The target is a bacterial GCN5 N-acetyltransferase.

Target sequence: MASNNLYITKLSKSHNLKNFDCGNSDLNNYLNKYALKNQQSDSSTTYVACLESDVIGYYIITVASVIHENAPPRISKGLPKYPIPVALLARLAVSKEFQKRGIGRGLLKNCLIRVNQASDLIGIRALLVHAKDENARGWYQQFDFEPSPTDPLHLFLMLKDIRAMLES

Starting binder: MITFREVFEALDELGDEELAKEFMWYAAEVKARNFDELYSKLDEKGRKVLEKIKSLVEERRRR

Computed backbone of the complex, before any changes:
């Protein structure tokens, strides 16, 4: 069957990562050197956007916890004082060749779908993202992510808002 | 048969960034092996977006 597919799937050994270039060397190196290793050691999971045989984007999710003071009040309200359980979108990158074509938005939606699915199995209050700069912060805010009161580059999207977004 | 590379080429030449964002929002929803399978798996909203995409691809092919 001739492959002309477009899909987002879990990273595997069969994916060819050699030519991935998003324009940021740290993000390129993470995918090439650490992503599969960290997945195999159960410290994070990497999802890749594939166009035919090419990896054109990726994101990484894992778990984290956040002290109440670092979370927006809407997220911390009504919870025990223990650290708040969150999913963490640790990295998201799109190949330079495919930027400005909606790939990042597709990757984010795929992430939201998987976080919602995971929340059926374990406690997850919100999705946390670490935006690298003010431009990335603005991009995430378009999806109603709320900044942390203590770090404007740490943004949260409450699980119930994720569910509402996926329903529309 | 429409390929996803043709979709991105048509979006670059004849479409816009907002249509590309809509396309990817729906394409991320399901696993599909090709454009036609993607169309068959989407709801009415997603299908309307793909119909716009198809029109762009066909317009590009005529040039």
């Amino acid at each position: 069957m001739a492959s002309n597919n477009l899909y987002i799937t879990k990273l595997s050994k069969s994916h060819n990562l050699k030519n991935f270039d998003c324009g940021n060397s740290d993000l390129n190196n993470y995918l090439n050197k650490y992503a599969l290793k960290n997945q195999q050691s159960d410290s994070s999971t990497t999802y890749v956007a594939c166009l035919e045989s090419d990896v054109i984007g990726y994101y990484i999710i894992t778990v984290a916890s956040v002290i109440h003071e670092n979370a927006p009040p809407r997220i911390s309200k009504g919870l025990p004082k223990y650290p708040i359980p969150v999913a963490l979108l640790a990295r998201l990158a799109v190949s330079k060749e495919f930027q400005k074509r909606g790939i990042g938005r597709g990757l984010l939606k795929n992430c939201l779908i998987r976080v919602n699915q995971a929340s059926d199995l374990i406690g997850i209050r919100a999705l946390l993202v670490h935006a690298k700069d003010e431009n990335a912060r603005g991009w995430y805010q378009q999806f109603d992510f709320e900044p942390s009161p203590t770090d404007p580059l740490h943004l949260f999207l409450m699980l119930k808002d994720i569910r509402a977004m996926l329903e529309s | 048969m429409i390929t996803f590379r043709e979709v991105f080429e048509a979006l670059d030449e004849l479409g816009d960034e907002e249509l590309a964002k809509e396309f990817m929002w729906y394409a991320a929803e399901v696993k599909a092996r090709n454009f036609d399978e993607l169309y068959s798996k989407l709801d009415e909203k997603g299908r309307k977006v793909l119909e716009k995409i198809k029109s762009l691809v066909e317009e590009r092919r005529r040039r």

None of these binders has been made or tested, so every structure and binding effect here is a prediction.

The first variant has glutamate in place of Lys21, in the binder's second helix, and histidine in place of Val30, in the following loop. One would expect it to bind more tightly than the starting design. Lys21 lies against the target's Arg105, positive beside positive, whereas glutamate keeps the contact and adds a salt bridge. His30 only grazes the target's Leu6, so the charge reversal is the likelier cause, though it is not isolated. Both replacements enter the parent sequence, meaning the best design so far.

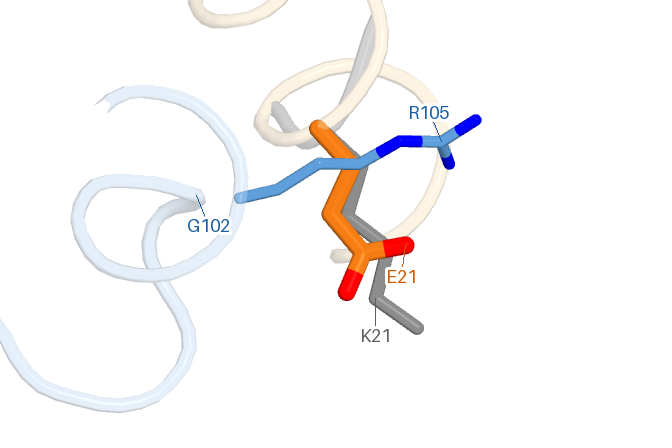
Glutamate in place of Lys21 near target Gly102 and Arg105, with the old side chain gray, the new one orange and target residues blue. In every panel, a dashed line is a polar contact in that particular model; some don't hold up in repeat predictions, and the text doesn't count them.

Versus the parent sequence, the variant with valine in place of Asp12, in the first helix, is predicted to be a much weaker binder. Asp12 forms a salt bridge with the target's Arg101. Valine cannot pair with that charge and is a poorer helix former, and either may matter, but the variant yields no reliable pose to check. Asp12 stays.

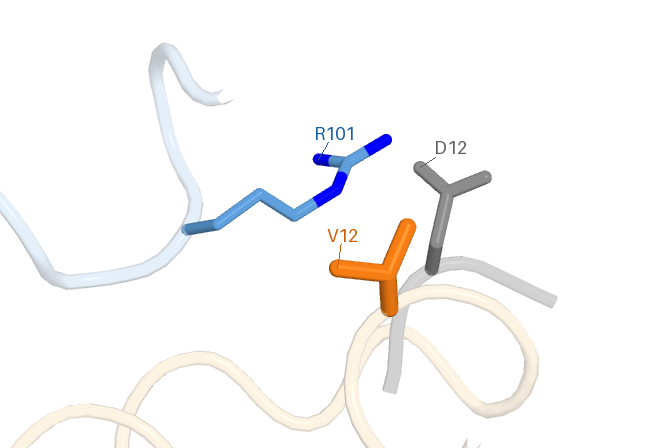
Valine in place of Asp12, with target Arg101.

With lysine in place of Glu17 and aspartate in place of Glu21, both in the second helix, predicted binding holds steady. Position 17 rests against the target's Lys100 with either charge. Asp21 still touches the target's Arg105 but loses the salt bridge, perhaps because it is shorter, while binder Glu29 gains a contact with the target's Ile113. These effects may be small or may cancel, and the parent is unchanged.

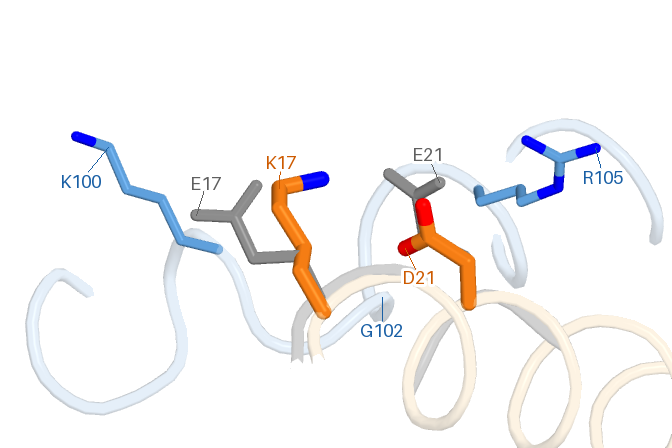
Aspartate in place of Glu21 and lysine in place of Glu17, with target Lys100, Gly102 and Arg105.

The variant with leucine in place of Phe4, in the first helix, and tryptophan in place of Glu17 is predicted to bind far worse. In the parent, Phe4 covers the target's Asn4, Asn5 and Leu6, and Glu17 meets its Lys100. Leucine offers less surface than the ring, and tryptophan adds considerable bulk. With no trustworthy pose, neither can be singled out, and both are dropped.

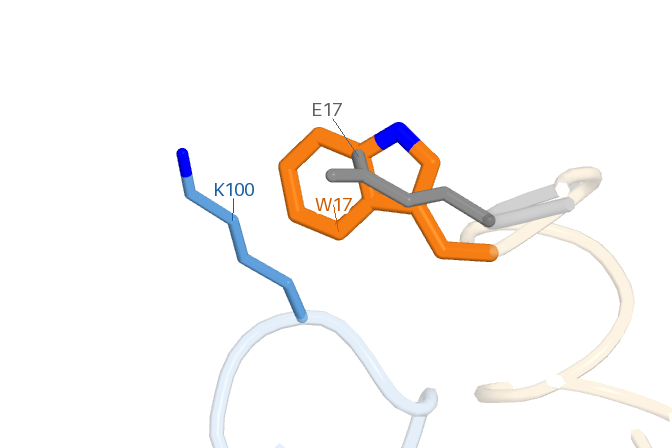
Tryptophan in place of Glu17 near target Lys100, overlaid on the parent's pose.

One would expect asparagine in place of Lys31, in the loop after the second helix, to tighten binding. Lysine simply leans on the target's Tyr7. Asparagine does that too, and also hydrogen bonds to the backbone of the target's Ile8, while binder Ala32 gains a backbone-to-backbone hydrogen bond with the target's Leu6. The short amide seems to fasten the loop along this target strand. Asn31 joins the parent sequence.

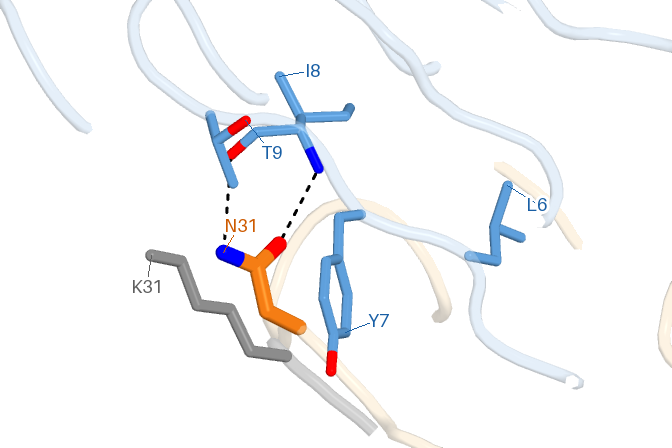
Asparagine in place of Lys31, with target Leu6, Tyr7, Ile8 and Thr9.

Compared with that new parent, the variant with serine in place of Asn34, further along the loop, is expected to be a far weaker binder. Either residue only brushes the target's Asn4, so direct contacts do not explain the drop. Binder Arg33 does lose its backbone hydrogen bond with the target's Asn5, which may reflect a shift in the loop. The parent keeps Asn34.

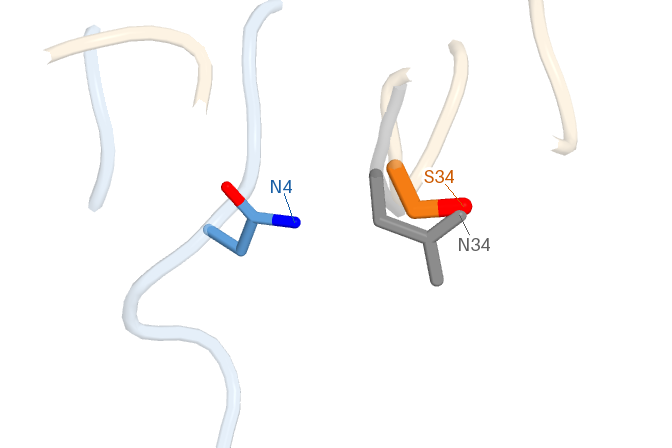
Serine in place of Asn34, with target Asn4.

With tryptophan in place of Phe4 and arginine in place of Glu21, predicted binding deteriorates sharply. Trp4 keeps the old contacts, reaches the target's Leu51 and hydrogen bonds to the backbone of its Asn4. However, binder Ala32 and Arg33 lose their backbone bonds to the target, as though the larger ring displaces the loop. Arg21 also turns the salt bridge with the target's Arg105 into a meeting of like charges. Either replacement could be responsible, and neither is kept.

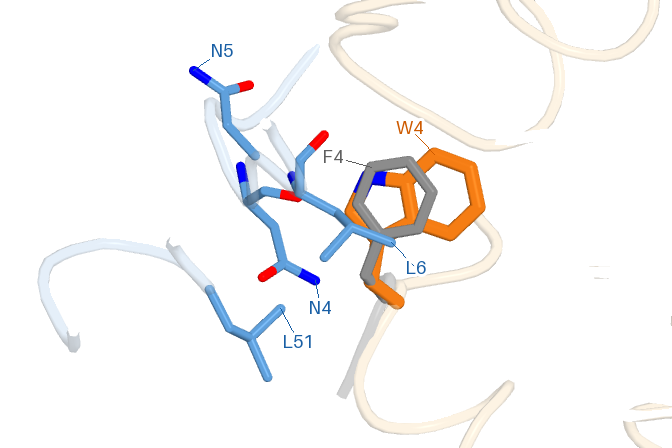
Tryptophan in place of Phe4, with target Asn4, Asn5, Leu6 and Leu51.

The variant with glycine in place of Ala20, in the second helix, and serine in place of Asn34 is predicted to bind better. Ala20 sits against the target's Arg101, whereas glycine only skims Arg101 and Gly102. Binder Phe8 gains a backbone hydrogen bond involving Arg101, and binder Glu21 now contacts Gly102, so removing the methyl group may let the helices settle closer. That apparently outweighs losing the Asp12 salt bridge, the Arg33 backbone bond and some packing by binder Arg5.

Ser34 still hardly meets the target's Asn4, and alone it is predicted to hurt, so the gain points to Gly20, at least in this pairing. Both are carried forward.

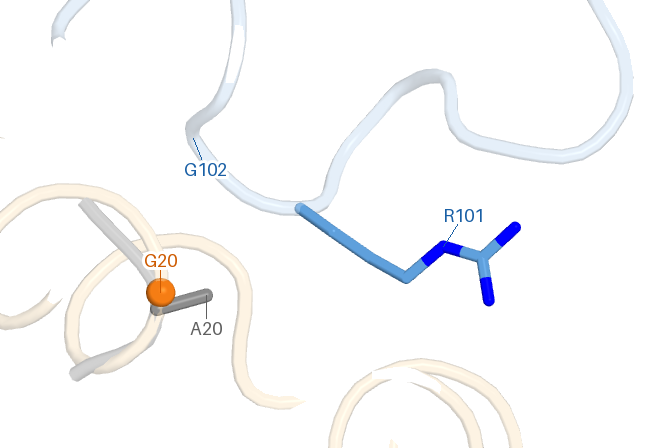
Glycine in place of Ala20, with target Arg101 and Gly102.

One would expect the variant with alanine in place of Phe8, in the first helix, and serine in place of Phe35, in the third, to bind much more weakly than the parent. Phe8 nestles among the target's Leu6, Leu51, Phe98, Arg101 and Ile103, a largely hydrophobic patch that alanine is too small to cover. Phe35 scarcely reaches the target's Asn4, though it might support the binder's own fold. No dependable pose emerges to apportion the loss, and both phenylalanines stay.

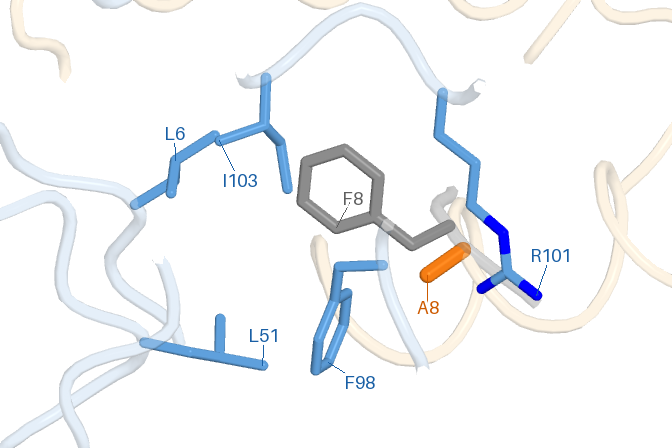
Alanine in place of Phe8, with target Leu6, Leu51, Phe98, Arg101 and Ile103.

Versus the parent sequence, the variant with lysine in place of Glu21 and asparagine in place of Ser34 is predicted to be the weaker binder. Lys21 still lies on the target's Arg105 but gives up the salt bridge and the contact with Gly102. Asn34 remains peripheral. The binder's Asp12 salt bridge and Arg33 backbone bond return, while the Phe8 backbone bond goes. The unfavorable charge at position 21 is a plausible cause, though not an isolated one, and the parent stands.

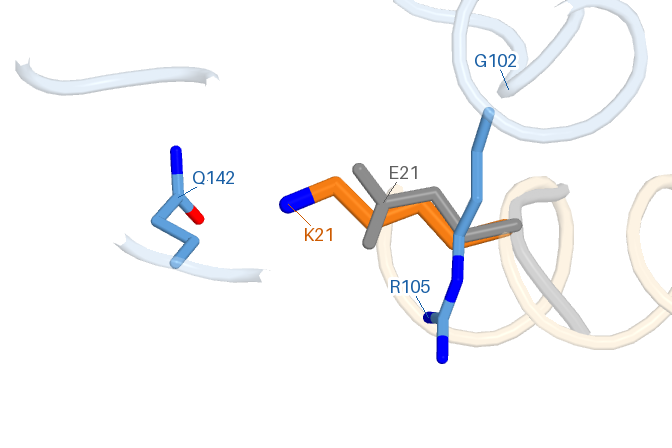
Lysine in place of Glu21, with target Gly102, Arg105 and Gln142.

With alanine in place of Glu21, again alongside asparagine in place of Ser34, predicted binding declines. Alanine touches the target's Arg105 but loses the salt bridge and the Gly102 contact. Binder Glu18 pairs with Arg105 instead, apparently without making up the difference. This suggests that glutamate offers more than the absence of repulsion, although Asn34 may contribute to both declines. Neither replacement is adopted.

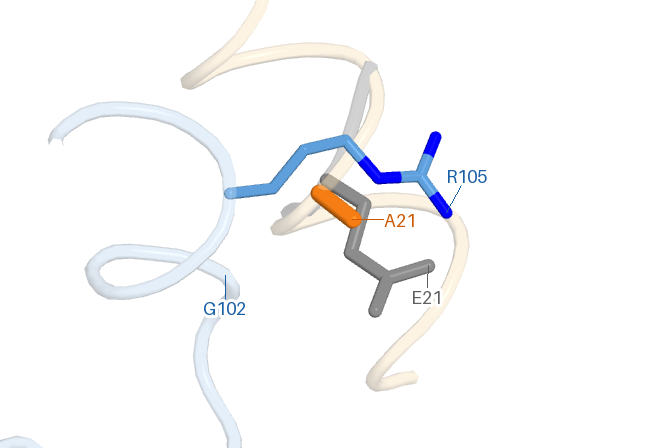
Alanine in place of Glu21, with target Gly102 and Arg105.

The variant with methionine in place of Phe8 and aspartate in place of Asn31 is expected to bind much worse. Met8 holds on to the target's Arg101 but leaves Leu6, Leu51, Phe98 and Ile103. Asp31 makes no lasting contact, losing both the target's Tyr7 and the bond to its Ile8 backbone. Aspartate has asparagine's shape but lacks the amide NH2, so a hydrogen bond donor may be needed here. Binder Arg5, Met24 and Ala28 lose contacts too, and the variant is set aside.

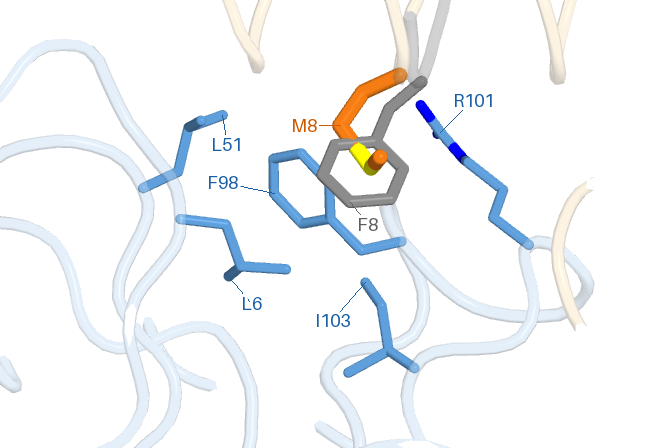
Methionine in place of Phe8, with target Leu6, Leu51, Phe98, Arg101 and Ile103.

One would expect lysine in place of Asn31 together with glutamate in place of Arg33, both in the loop, to weaken binding greatly. Lys31 keeps neither the contact with the target's Tyr7 nor the hydrogen bond to Ile8. Position 33 only grazes the target before and after, which makes Lys31 the more obvious suspect. Binder Trp25 also slips off the target's Met165. The parent is retained.

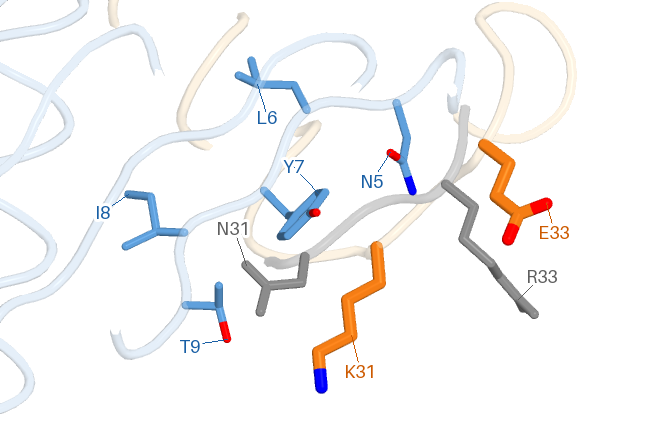
Glutamate in place of Arg33 and lysine in place of Asn31, with target residues Asn5 through Thr9.

Against the parent sequence, the variant with aspartate in place of Glu9, in the first helix, and tyrosine in place of Ala32, in the loop, is modelled as a much weaker binder. Position 9 gives up only a marginal contact with the target's Arg101. Tyr32 loses the backbone hydrogen bond with the target's Leu6 and gains little packing, suggesting that a large ring keeps the loop off the strand. The Phe8 backbone bond also disappears. Neither replacement is tested alone or kept.

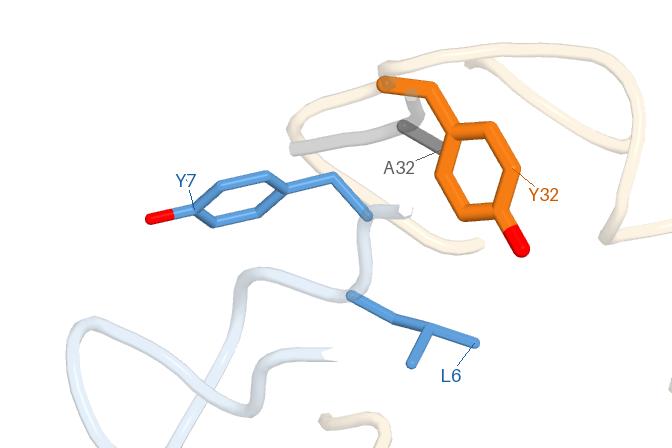
Tyrosine in place of Ala32, with target Leu6 and Tyr7.

With lysine in place of Arg5 and methionine in place of Phe8, both in the first helix, predicted binding falls steeply. Arg5 rests on the target's Leu51 and forms salt bridges with Glu52 and Asp54. Lysine keeps the charge but makes neither bridge, perhaps for want of arginine's longer reach and broad guanidinium group. Met8 retains most of the ring's partners this time but again misses the target's Leu6, and binder Ala32 loses its bond to that residue. Both replacements are discarded.

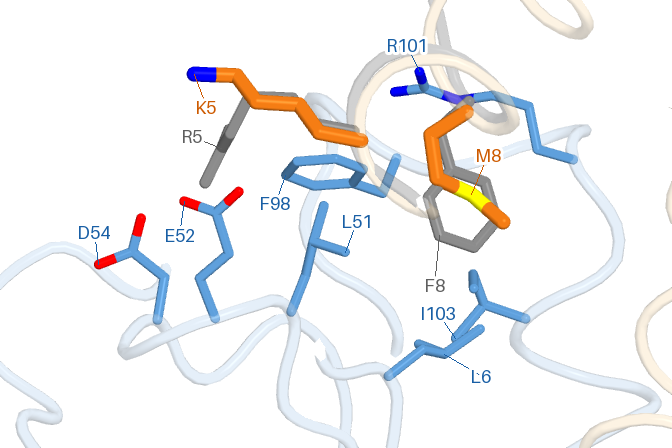
Methionine in place of Phe8 and lysine in place of Arg5, with target Leu6, Leu51, Glu52, Asp54, Phe98, Arg101 and Ile103.

The variant with only lysine in place of Asn31 is predicted to bind far worse. Lysine reaches the target's Tyr7, but the hydrogen bond to the Ile8 backbone is gone, as is the contact of binder Glu21 with the target's Gly102. Since lysine can also donate hydrogen bonds, asparagine's length and geometry seem to matter. This replacement could by itself account for the earlier loss alongside Glu33. Asn31 stays.

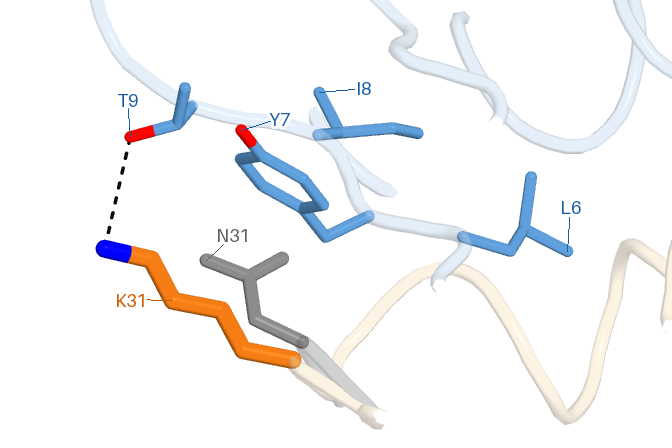
Lysine alone in place of Asn31, with target Leu6, Tyr7, Ile8 and Thr9.

One would expect the variant with valine in place of Ile2, near the N-terminus, and methionine in place of Arg5 to bind much less tightly. Position 2 just brushes the target's Asn4 either way. Met5 packs against the target's Leu51 and Phe98 but cannot pair with Glu52 or Asp54, and binder Glu21 loses its salt bridge as well. Hydrophobic contact appears to be a poor substitute for the charge pairs, so the parent remains.

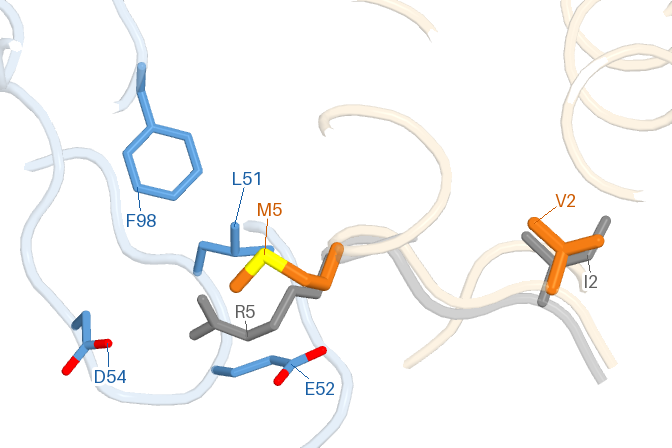
Methionine in place of Arg5 and valine in place of Ile2, with target Leu51, Glu52, Asp54 and Phe98.

Versus the parent sequence, the variant with methionine in place of Phe4 and glycine in place of Ala28, in the second helix, is expected to be a far weaker binder. Met4 stays by the target's Asn4 and Asn5 but trades Leu6 for Leu51. Ala28 fits against the target's Gly106 and makes a backbone hydrogen bond involving Asn110, whereas glycine makes only glancing contacts and may loosen the helix. Binder Phe8 also leaves Leu6, and Arg5 loses its bridge to the target's Asp54. New contacts from binder Asp12, Trp25 and Asn31 seem not to compensate, and neither replacement is kept.

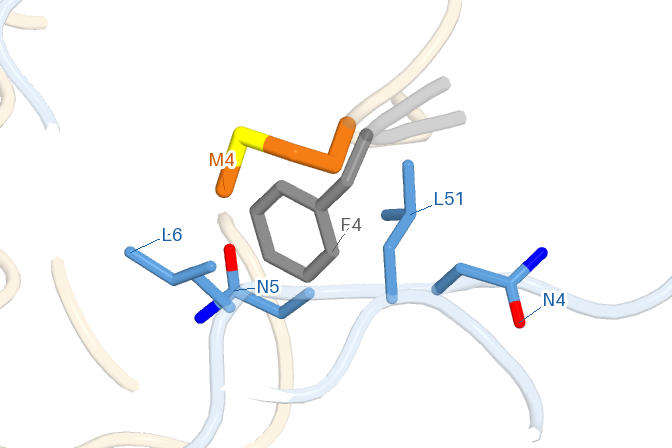
Methionine in place of Phe4, with target Asn4, Asn5, Leu6 and Leu51.

The best design overall carries Gly20, Glu21, His30, Asn31 and Ser34. Its modelled interface is confident, and it is predicted to bind far better than the starting design.

Final binder: MITFREVFEALDELGDEELGEEFMWYAAEHNARSFDELYSKLDEKGRKVLEKIKSLVEERRRR

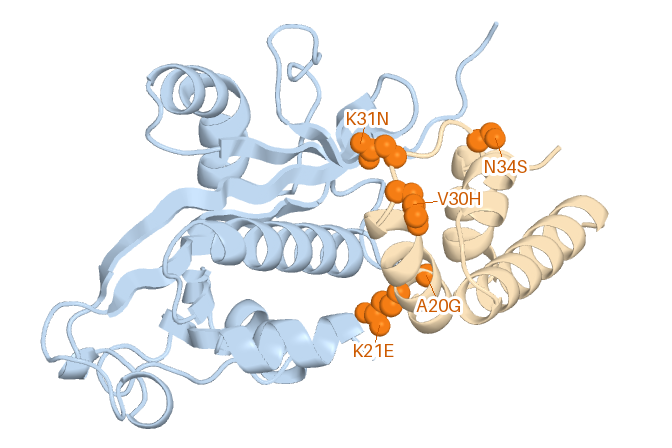
The whole final complex, with the target pale blue, the binder pale orange and side chains that differ from the start as orange spheres.

The predictions favor a binder that covers the target's hydrophobic patch around Leu6, Leu51, Phe98 and Ile103 and pairs with the charges beside it. In the first helix, that means phenylalanine at positions 4 and 8, arginine at 5 for the target's Glu52 and Asp54, and aspartate over valine at 12. The evidence at 4, 5 and 8 comes only from paired replacements.

In the second helix, they favor glycine at 20, at least with Ser34, and an acidic residue at 21 facing the target's Arg105, where glutamate makes the salt bridge. Alanine at 28 appears to suit the target's Gly106. Binder Phe23, Met24, Trp25 and Glu29 also carry the modelled interface, but were never varied.

In the loop, the clearest preference is asparagine at 31, with a small residue at 32 apparently helping the backbone meet the target's strand. The predictions argue against lysine or aspartate at 31, bulk at 32, a positive charge at 21, and giving up the rings at 4 and 8 or the arginine at 5.